# Binding a Basic, Aromatic Surface: A Minibinder Worked Through

Some protein surfaces ask a binder to do two things at once. The site considered here, on a YdhG-like domain-containing protein from Actinomycetota, carries many positive charges (Lys10, Lys49, Lys58, Lys85, Lys89, Arg108, Lys115 and Arg119). Among them lie the aromatic residues Tyr39, Phe57 and Phe64, along with Met41, and polar groups such as His60, Ser62 and Thr87. Asp55 is a lone acid. A binder must answer the charge, cover the greasy side chains and leave few polar groups unsatisfied.

Target sequence: MSVIDHHLKKFSGAQLETLQHLRETILSIVPQAKETLSYGMPAFEIDGKVVAGFDGFKNHCSYFPHSGSVLEELEDFPEWCEVSKGTLKFPIGKKLPKTLVRKLISVRRRQITEKQKGRSSVKPKK

The starting binder was a 90-residue minibinder, which met the site mainly through its first helix.

Starting binder sequence: EEEEEEEELEEMADNISAALENTEEDGSEELVREVVRAIKSFVEERAKNDPNVREKFRRVVRRAFEPVVREERYKPFREVIENGFRLLLP

Folding the sequences together gives this model.
């Protein structure tokens, strides 16, 4: 039983369905990710770095890119989304499109790769 | 090594701020406590190897903390949040 399975036991009804759908969408994009908790909230980890997260709250659901600069790189969010620096809020019962989730994860993973190359050494040209 | 640590702290601060944005007027005490616990655990782990981590983290935590202090939805939790962050800053 995954830590996310355990965490989601506190939700029910439409909210649980909304959260499970997002979880499945994320896993369909990054099936290799390890399910974990970050700050007590569901998260997905590849090679020790969180690439996506989410949780449910009293009146909404949220997607967490785990970077303060991912959401600013994207535009054309559904009008029912509320976007901030580090949170994409969406209503219970609304499903984030898979194409949007794929873009969010891709931007985050690109950022991780770029930081790793700058950290370890100068990138080989040849 | 210090540059990697600062980037990690800045990412953590952004993620803490994002988590706190989702706290609700009267039902978010557990989330706030989890955030404070995560901060303490992170700082304590790193302090074993870097005595300066507490000072480095102070600037990062203050940035993440500022929106919490200002917003009315955190009023019921303001003292818990402020005291939690003060204990991390000598």
């Amino acid at each position: 039983m995954s830590v996310i399975d355990h965490h989601l036991k506190k939700f029910s009804g439409a909210q649980l369905e909304t959260l499970q759908h997002l979880r499945e969408t994320i896993l369909s994009i990054v099936p290799q990710a390890k399910e974990t908790l970050s700050y007590g909230m569901p998260a997905f980890e590849i090679d020790g770095k969180v690439v996506a997260g989410f949780d449910g709250f009293k009146n909404h659901c949220s997607y967490f890119p785990h970077s303060g600069s991912v959401l600013e790189e994207l535009e054309d969010f559904p009008e029912w989304c509320e976007v901030s620096k580090g949170t994409l809020k969406f209503p219970i019962g609304k499903k984030l499109p898979k194409t949007l989730v794929r873009k969010l994860i891709s931007v985050r993973r690109r950022q991780i790769t770029e930081k790793q190359k700058g950290r370890s050494s100068v990138k080989p040209k040849k | 090594e210090e540059e990697e640590e600062e980037e990690e702290l800045e990412e953590m601060a952004d993620n803490i701020s994002a988590a706190l944005e989702n706290t609700e007027e009267d039902g978010s005490e557990e989330l706030v406590r989890e955030v404070v616990r995560a901060i303490k655990s992170f700082v304590e782990e790193r302090a074993k190897n870097d005595p300066n981590v507490r000072e480095k983290f102070r600037r990062v935590v203050r940035r993440a903390f500022e929106p919490v202090v200002r917003e009315e939805r955190y009023k019921p939790f303001r003292e818990v949040i402020e005291n939690g962050f003060r204990l991390l800053l000598p």

All structures and outcomes below were computed, by modelling each complex and judging its interface; none was measured. Each mutant was built on the running best and replaced it only if predicted to be better; otherwise its substitutions were dropped.

## 1. Positions 18 and 22

The first mutant carried threonine in place of Ala18 and arginine in place of Asn22, both on helix 1. It was strongly disfavored by the calculation. In the running best, Ala18 packed on the target's Phe64 and Gly86, while Asn22 packed on Phe57 and Phe64 and hydrogen-bonded to His60 and Ser62. The mutant's own contacts could not be modelled reliably. Both newcomers were larger, so crowding is a plausible cause.

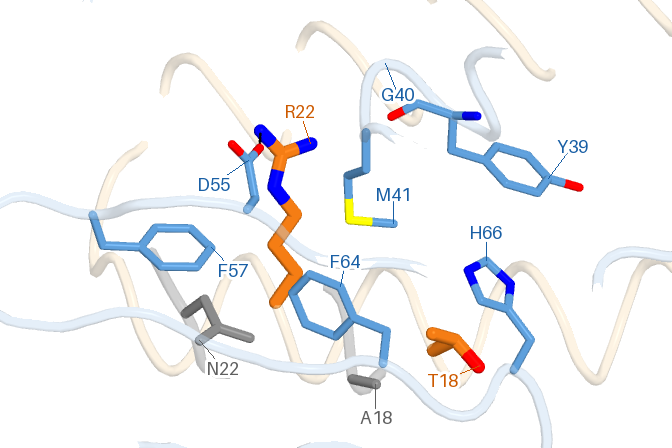
Threonine in place of Ala18 and arginine in place of Asn22 (old side chains gray, new ones orange), with target residues including Tyr39, Asp55, Phe57 and Phe64 in blue. Dashes in these pictures mark polar contacts in a single prediction; the text follows the consensus of the predictions, so the two can differ.

## 2. Positions 15 and 26

With tyrosine in place of Asn15 and glutamate in place of Asp26, the mutant scored far below the running best. Asn15 had packed on the target's Tyr39 and His66, and its side chain had hydrogen-bonded to the backbone of Ser67. Asp26, on helix 2, had only grazed Lys58. No trustworthy placement emerged for either new residue. Tyrosine's bulk may have been poorly accommodated, though the pair was not separated.

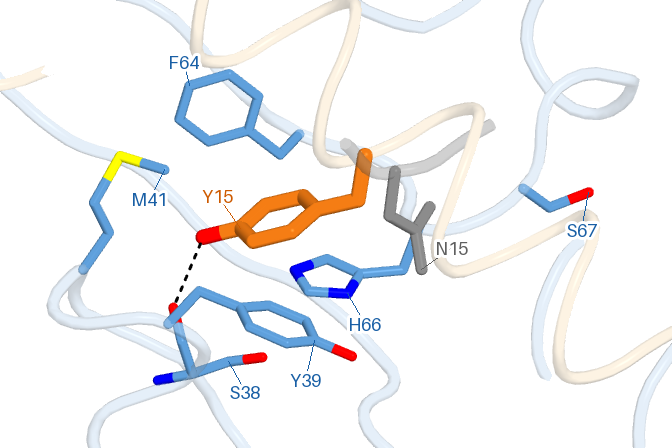
Tyrosine in place of Asn15, near the target's Tyr39, His66 and Ser67.

## 3. Positions 4 and 11

Methionine in place of Glu4 and asparagine in place of Glu11 made a mutant expected to be a much weaker binder. Glu4 had packed on the target's Arg119 and formed a salt bridge with it; Glu11 had paired with Arg108. The new contacts were too uncertain to read, but both substitutions removed a negative charge facing a positive one, which probably hurt.

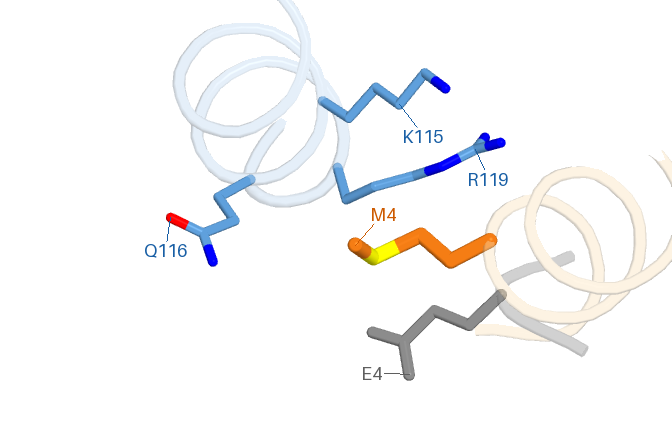
Methionine in place of Glu4, near the target's Lys115, Gln116 and Arg119.

## 4. Positions 19 and 34

Here glutamate in place of Ala19 was combined with aspartate in place of Glu34, and predicted affinity fell steeply. Ala19 had lain lightly against the target's Met41 and Phe64, and Glu34, on helix 2, had brushed Tyr39 and Gly40. The model gave no dependable view of the replacements. A charge at position 19, beside nonpolar side chains, is a likely liability.

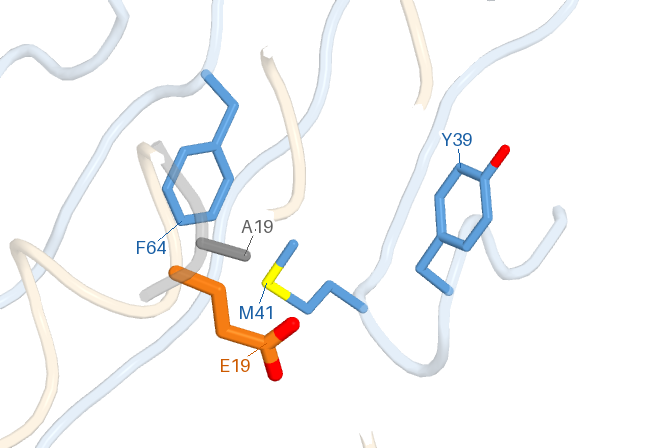
Glutamate in place of Ala19, near the target's Tyr39, Met41 and Phe64.

## 5. Positions 4 and 22

The next mutant had alanine in place of Glu4 and phenylalanine in place of Asn22; it too ranked far below the running best. Alanine could not keep Glu4's salt bridge with the target's Arg119, nor phenylalanine Asn22's hydrogen bonds to His60 and Ser62. Where the new side chains settled remained unclear. Phenylalanine was also larger than asparagine, so crowding may again have contributed.

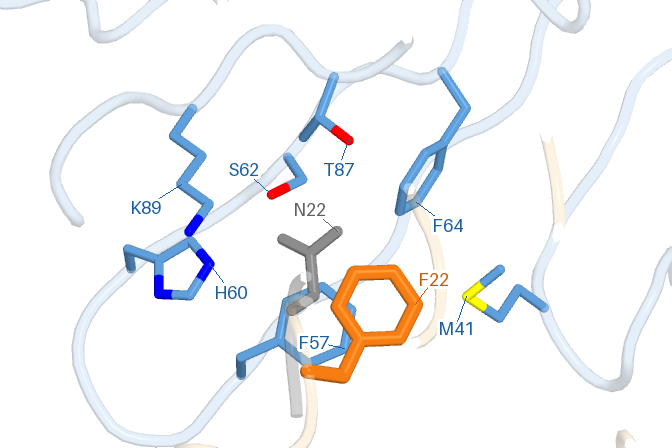
Phenylalanine in place of Asn22, laid onto the earlier design's pose, near the target's Phe57, His60, Ser62 and Phe64.

## 6. Positions 7 and 21

Proline in place of Glu7 and aspartate in place of Glu21 left predicted affinity essentially unchanged, so the running best stood. Glu7's salt bridge with the target's Arg119 vanished, and Pro7 found no lasting partner. Glu21 had hydrogen-bonded to Ser84 and Thr87, and through its backbone to Lys89; Asp21 instead formed a salt bridge with Lys89. Elsewhere, the binder's Glu11 gained a salt bridge with Lys115, and its Asn15 side chain a hydrogen bond to the backbone of His66. These gains may have offset the losses.

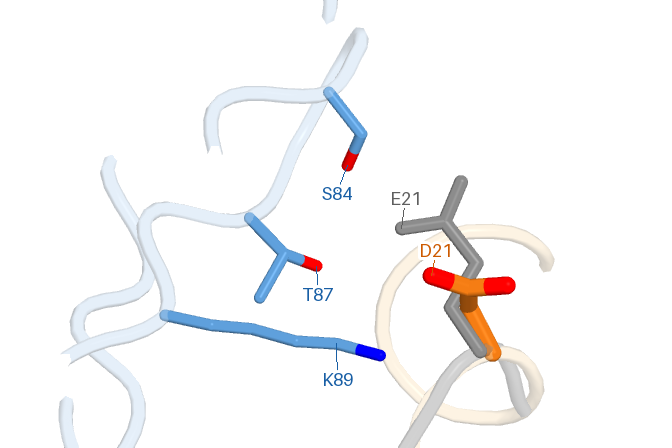
Aspartate in place of Glu21, near the target's Ser84, Thr87 and Lys89.

## 7. Positions 1 and 19

Serine in place of Glu1 and valine in place of Ala19 gave a mutant that scored above the running best and replaced it. Position 1 had no steady contact before or after. At position 19, Ala19's light touch on the target's Met41 and Phe64 became Val19's firmer packing on Tyr39 and Met41. The larger nonpolar side chain probably suited this patch, although the two substitutions were never tested apart.

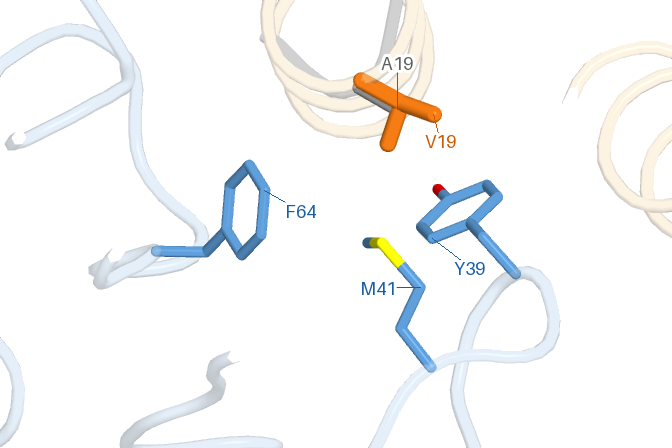
Valine in place of Ala19, near the target's Tyr39, Met41 and Phe64.

## 8. Positions 21 and 24

On this new background, tyrosine in place of Glu21 and aspartate in place of Glu24 were heavily disfavored by the calculation. Glu21 had hydrogen-bonded to the target's Ser84 and Thr87, with a backbone hydrogen bond to Lys89. Glu24, in the loop after helix 1, had lightly touched Lys58, Asn59 and His60. The mutant's interface was not resolved with confidence. Losing the negative charge at position 21, near Lys89, is one possible reason.

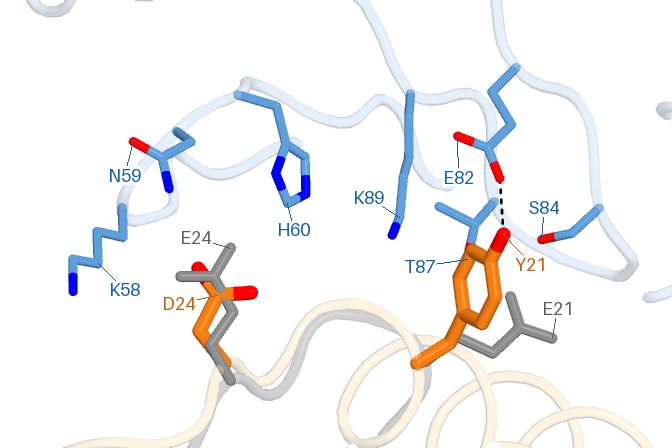
Tyrosine in place of Glu21 and aspartate in place of Glu24, near the target's Lys58, His60, Ser84, Thr87 and Lys89.

## 9. Positions 7 and 15

Asparagine in place of Glu7, joined by serine in place of Asn15, was predicted to bind less well than the running best. Asn7 lost the salt bridge with the target's Arg119. Ser15 still packed on Tyr39 but gave up His66 and the hydrogen bond to the backbone of Ser67, and the binder's Val19 let go of Tyr39. Serine's smaller size may explain its shorter reach.

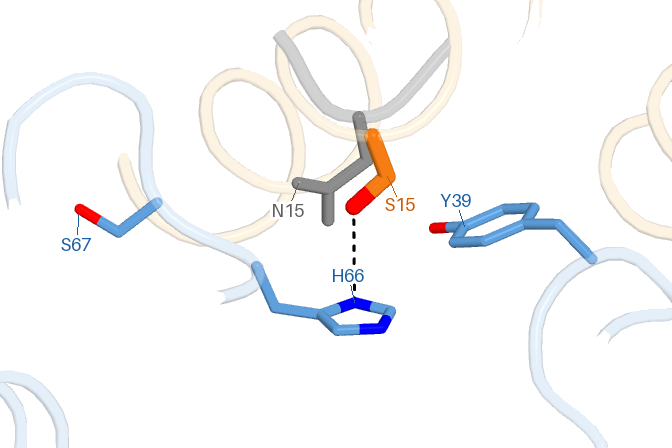
Serine in place of Asn15, near the target's Tyr39, His66 and Ser67.

## 10. Positions 11 and 12

With methionine in place of Glu11 and isoleucine in place of Met12, predicted affinity dropped by a wide margin. Glu11 had formed a salt bridge with the target's Arg108, and Met12 had made slight contact with Tyr39. The new pose was too doubtful to interpret. Methionine cannot supply the charge that Arg108 had been paired with, a probable part of the loss.

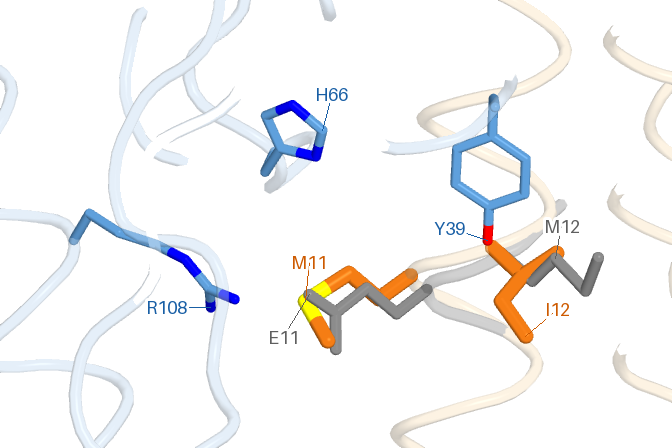
Methionine in place of Glu11 and isoleucine in place of Met12, near the target's Tyr39, His66 and Arg108.

## 11. Positions 7 and 11

Asparagine in place of Glu7 and arginine in place of Glu11 produced a mutant expected to be a far weaker binder. Two salt bridges were at stake, Glu7 with the target's Arg119 and Glu11 with Arg108. No reliable contacts could be assigned afterwards. Arginine at position 11 set positive charge against a positive surface, so repulsion is a reasonable inference.

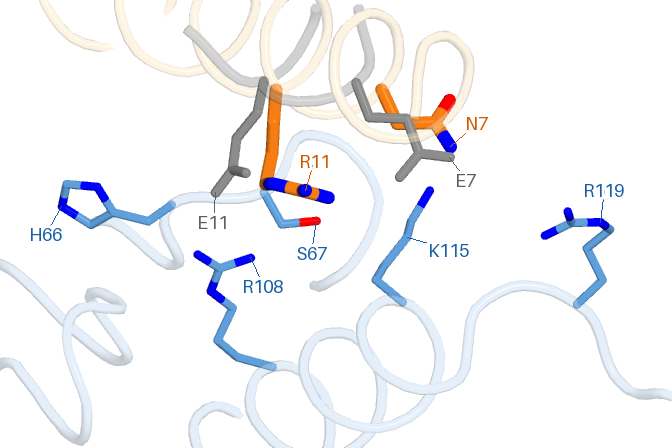
Asparagine in place of Glu7 and arginine in place of Glu11, near the target's Arg108, Lys115 and Arg119.

## 12. Positions 12 and 22

The substitutions here were asparagine in place of Met12 and tyrosine in place of Asn22, and the mutant scored well short of the running best, by a large gap. Met12 had touched the target's Tyr39 only lightly; Asn22 had packed on Phe57 and Phe64 and hydrogen-bonded to His60 and Ser62. The modelled arrangement was again unreliable. Tyrosine has a polar group, but it is much larger than asparagine, and size may be the difficulty.

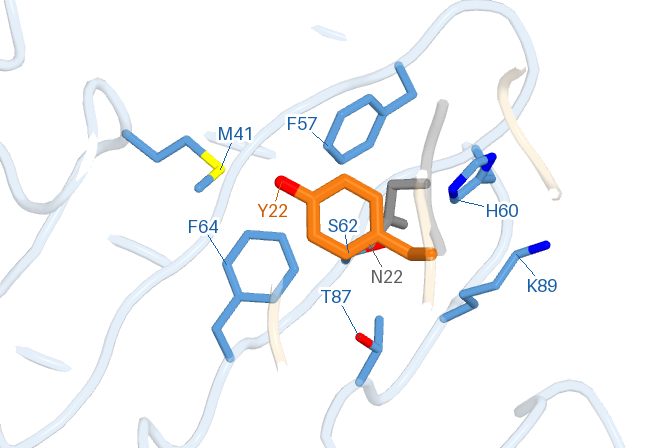
Tyrosine in place of Asn22, near the target's Phe57, His60, Ser62 and Phe64.

## 13. Positions 7 and 14

Methionine in place of Glu7 and leucine in place of Asp14 were disfavored by the calculation, by a plain margin. Met7 exchanged the salt bridge with the target's Arg119 for packing on Gln111, Ile112 and Lys115. Leu14 packed on Ser67, Gly68 and Gly86 but lost Asp14's salt bridge with Lys85. The whole pose shifted: the binder's Thr23 reached Phe57 and Val35 reached Tyr39, while Asn15 lost His66 and Ser67, and Ala18 lost Gly86. The added nonpolar contact apparently did not repay the lost charge pairing.

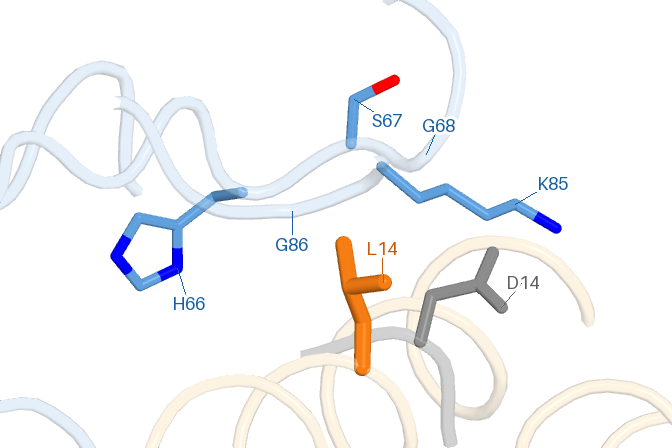
Leucine in place of Asp14, near the target's His66, Ser67, Gly68, Lys85 and Gly86.

## 14. Positions 27 and 57

Arginine in place of Gly27, on helix 2, and alanine in place of the binder's Phe57, on helix 3, raised predicted affinity greatly, and this mutant became the running best. Position 57 touched nothing before or after. Gly27 had also been idle, but Arg27 formed a salt bridge with the target's Asp55 and a side-chain hydrogen bond to the backbone of Gly56, despite sitting close to the like-charged Lys10. Nearby, the binder's Glu30 paired with Lys10, and Glu24 packed on the target's Phe57 and hydrogen-bonded to the backbone of Lys58. Opposite charge at Asp55 offers a likely reason, though the pair was not split.

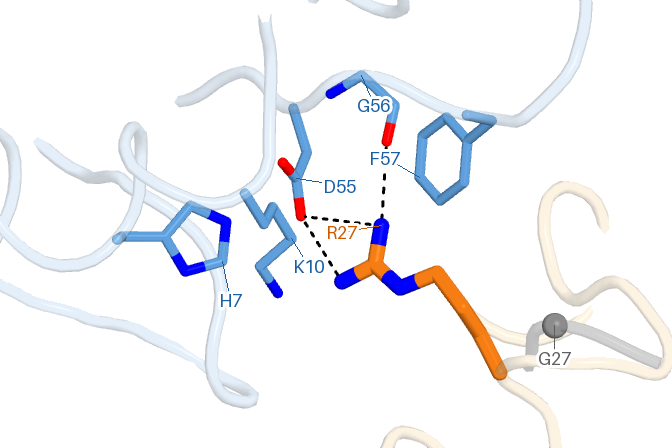
Arginine in place of Gly27, with the old binder laid onto the new pose, near the target's His7, Lys10, Asp55, Gly56 and Phe57.

## 15. Positions 11 and 12

Proline in place of Glu11 and phenylalanine in place of Met12 brought a very large fall in predicted affinity. Glu11 by now held salt bridges with both Arg108 and Lys115 of the target, while Met12 still only skimmed Tyr39. The replacements had no well-defined position. Proline carries no charge to answer those two basic residues, and it also tends to disrupt helices.

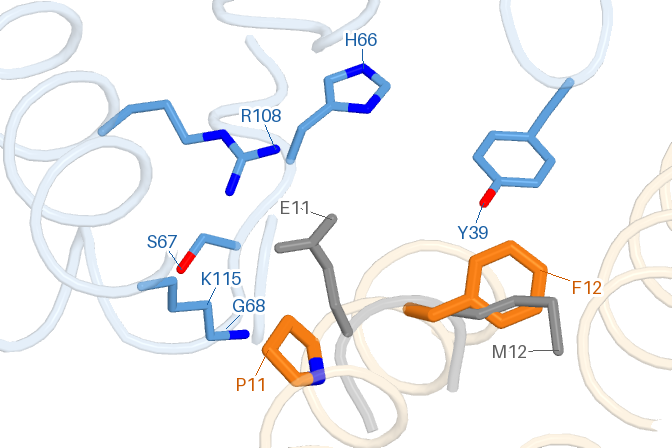
Proline in place of Glu11 and phenylalanine in place of Met12, near the target's Tyr39, His66, Arg108 and Lys115.

## 16. Positions 22 and 24

Arginine in place of Asn22 with alanine in place of Glu24 was rated far inferior to the running best, and this time the contacts were visible. Arg22 packed on the target's Met41, Asp55 and Phe57, paired with Asp55 and bonded to the backbone of Gly56. Yet Asn22's hydrogen bonds to His60, Ser62 and Thr87 were gone, Ala24 touched nothing steadily, and the pose shifted. The binder's Arg27 lost Asp55, and Asp14 lost Lys85. The new arginine seems to have duplicated Arg27's role rather than added to it.

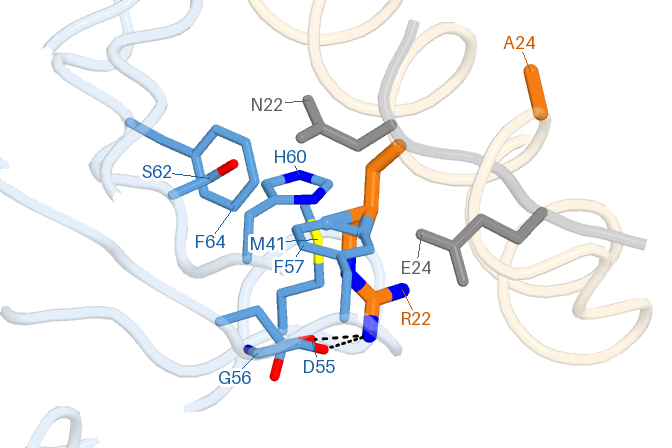
Arginine in place of Asn22 and alanine in place of Glu24, near the target's Asp55, Gly56, Phe57, His60 and Ser62.

## 17. Positions 3 and 34

Serine in place of Glu3 and glycine in place of Glu34 made a mutant favored by the calculation, and it became the running best. Ser3 gained a faint touch on the target's Arg119. Gly34 kept only slight contact with Tyr39 and Gly40, where Glu34 had packed. The contacts do not explain the improvement.

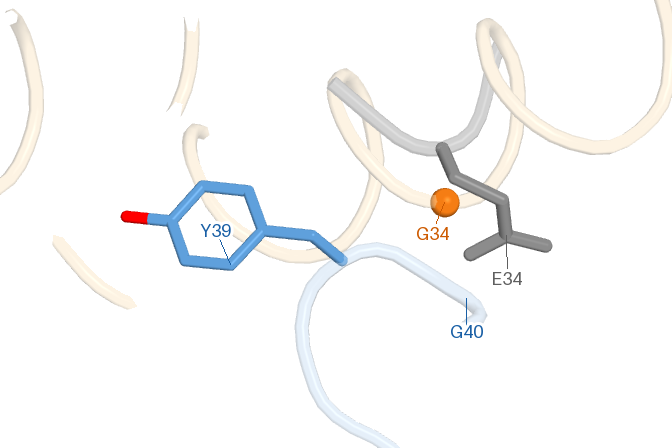
Glycine in place of Glu34, near the target's Tyr39 and Gly40.

## 18. Positions 4 and 22

Alanine in place of Glu4 and histidine in place of Asn22 yielded a mutant expected to be a weaker binder. Ala4 still packed on the target's Arg119. His22 packed on Phe57, Ser62, Phe64, Thr87 and Lys89, but kept only the hydrogen bond to Ser62, losing those to His60 and Thr87. The binder's Glu25 gained contacts with His60 and Lys89, while Glu24 lost Lys58. Histidine's greater size may have disturbed this tightly shared region.

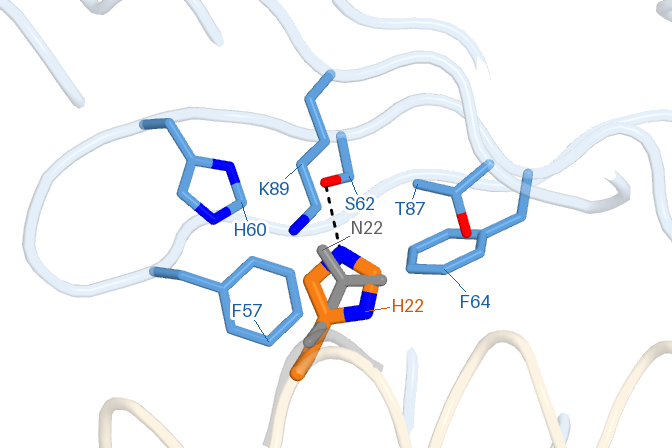
Histidine in place of Asn22, in the mutant that also changed Glu4, near the target's Phe57, His60, Ser62 and Thr87.

## 19. Positions 8 and 22

Aspartate in place of Glu8, again with histidine in place of Asn22, also scored below the running best. Asp8 exchanged a salt bridge with the target's Lys49 for one with Lys115. His22 repeated its earlier pattern, keeping Ser62 but not His60 or Thr87, and the binder's Glu24 again lost Lys58. Since charge pairing persisted at position 8, the disturbance around position 22 is the likelier cause, though not a proven one.

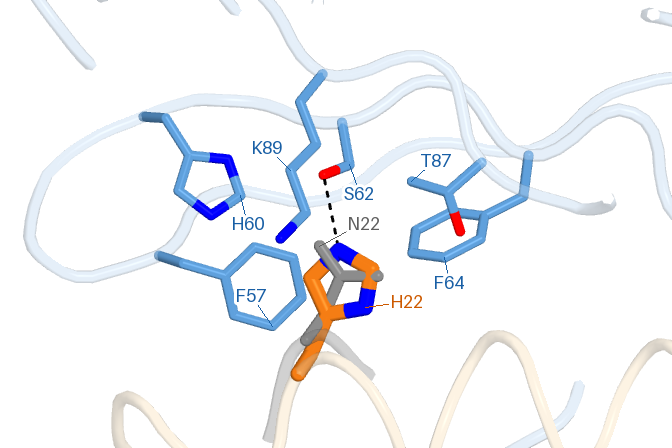
Histidine in place of Asn22, in the mutant that also changed Glu8, near the target's Phe57, His60, Ser62 and Thr87.

## The resulting design

The overall best was the mutant with Ser3 and Gly34, which also carried Ser1, Val19, Arg27 and Ala57 from earlier rounds. It was predicted to be a far stronger binder than the starting design.

Final binder sequence: SESEEEEELEEMADNISAVLENTEEDRSEELVRGVVRAIKSFVEERAKNDPNVREKARRVVRRAFEPVVREERYKPFREVIENGFRLLLP

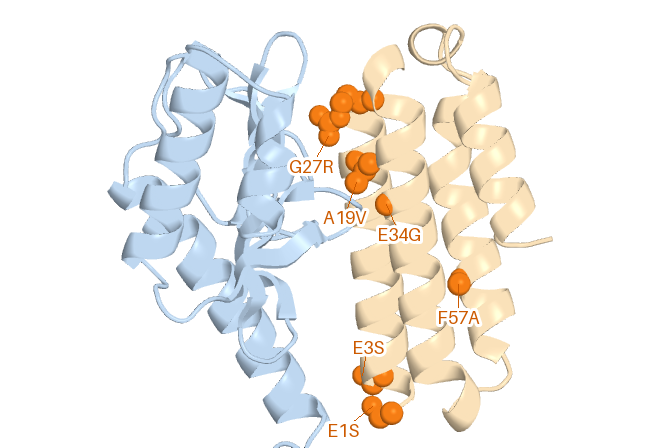
The whole final complex, with the target pale blue, the binder pale orange and the side chains that differ from the start shown as orange spheres.

## What this target wants from a binder

The predictions favor an acidic first helix against the target's basic residues. Position 11 is the clearest case: asparagine, methionine, arginine and proline all accompanied large losses, so glutamate, facing Arg108 and Lys115, is best kept. Asp14, opposite Lys85, also looks worth keeping. Position 7 is less certain, because one mutant without its charge scored about the same. Glu4 and Glu8 were changed only in losing pairs, so their own worth is unresolved.

Position 22 appears to need a small polar side chain. Asparagine reached His60, Ser62 and Thr87 between Phe57 and Phe64, whereas arginine, phenylalanine, tyrosine and histidine, all larger, came with losses every time. Asn15 likewise did better than tyrosine or serine, and Ala18 better than threonine, always in paired tests.

Beside Tyr39 and Met41, position 19 favored a modest nonpolar residue: valine came with a gain, glutamate with a large loss. On helix 2, arginine at position 27 suits Asp55 and accompanied the largest predicted improvement. Glu24 is best left alone, since both of its replacements came in heavily losing pairs. Glycine at 34 belonged to a favored pair, for reasons the contacts do not show.

What to avoid, then, is positive or uncharged residues at position 11, bulk at position 22 and charge at position 19. Most substitutions were made in pairs, so these lessons are inferences from computed models, awaiting experiment.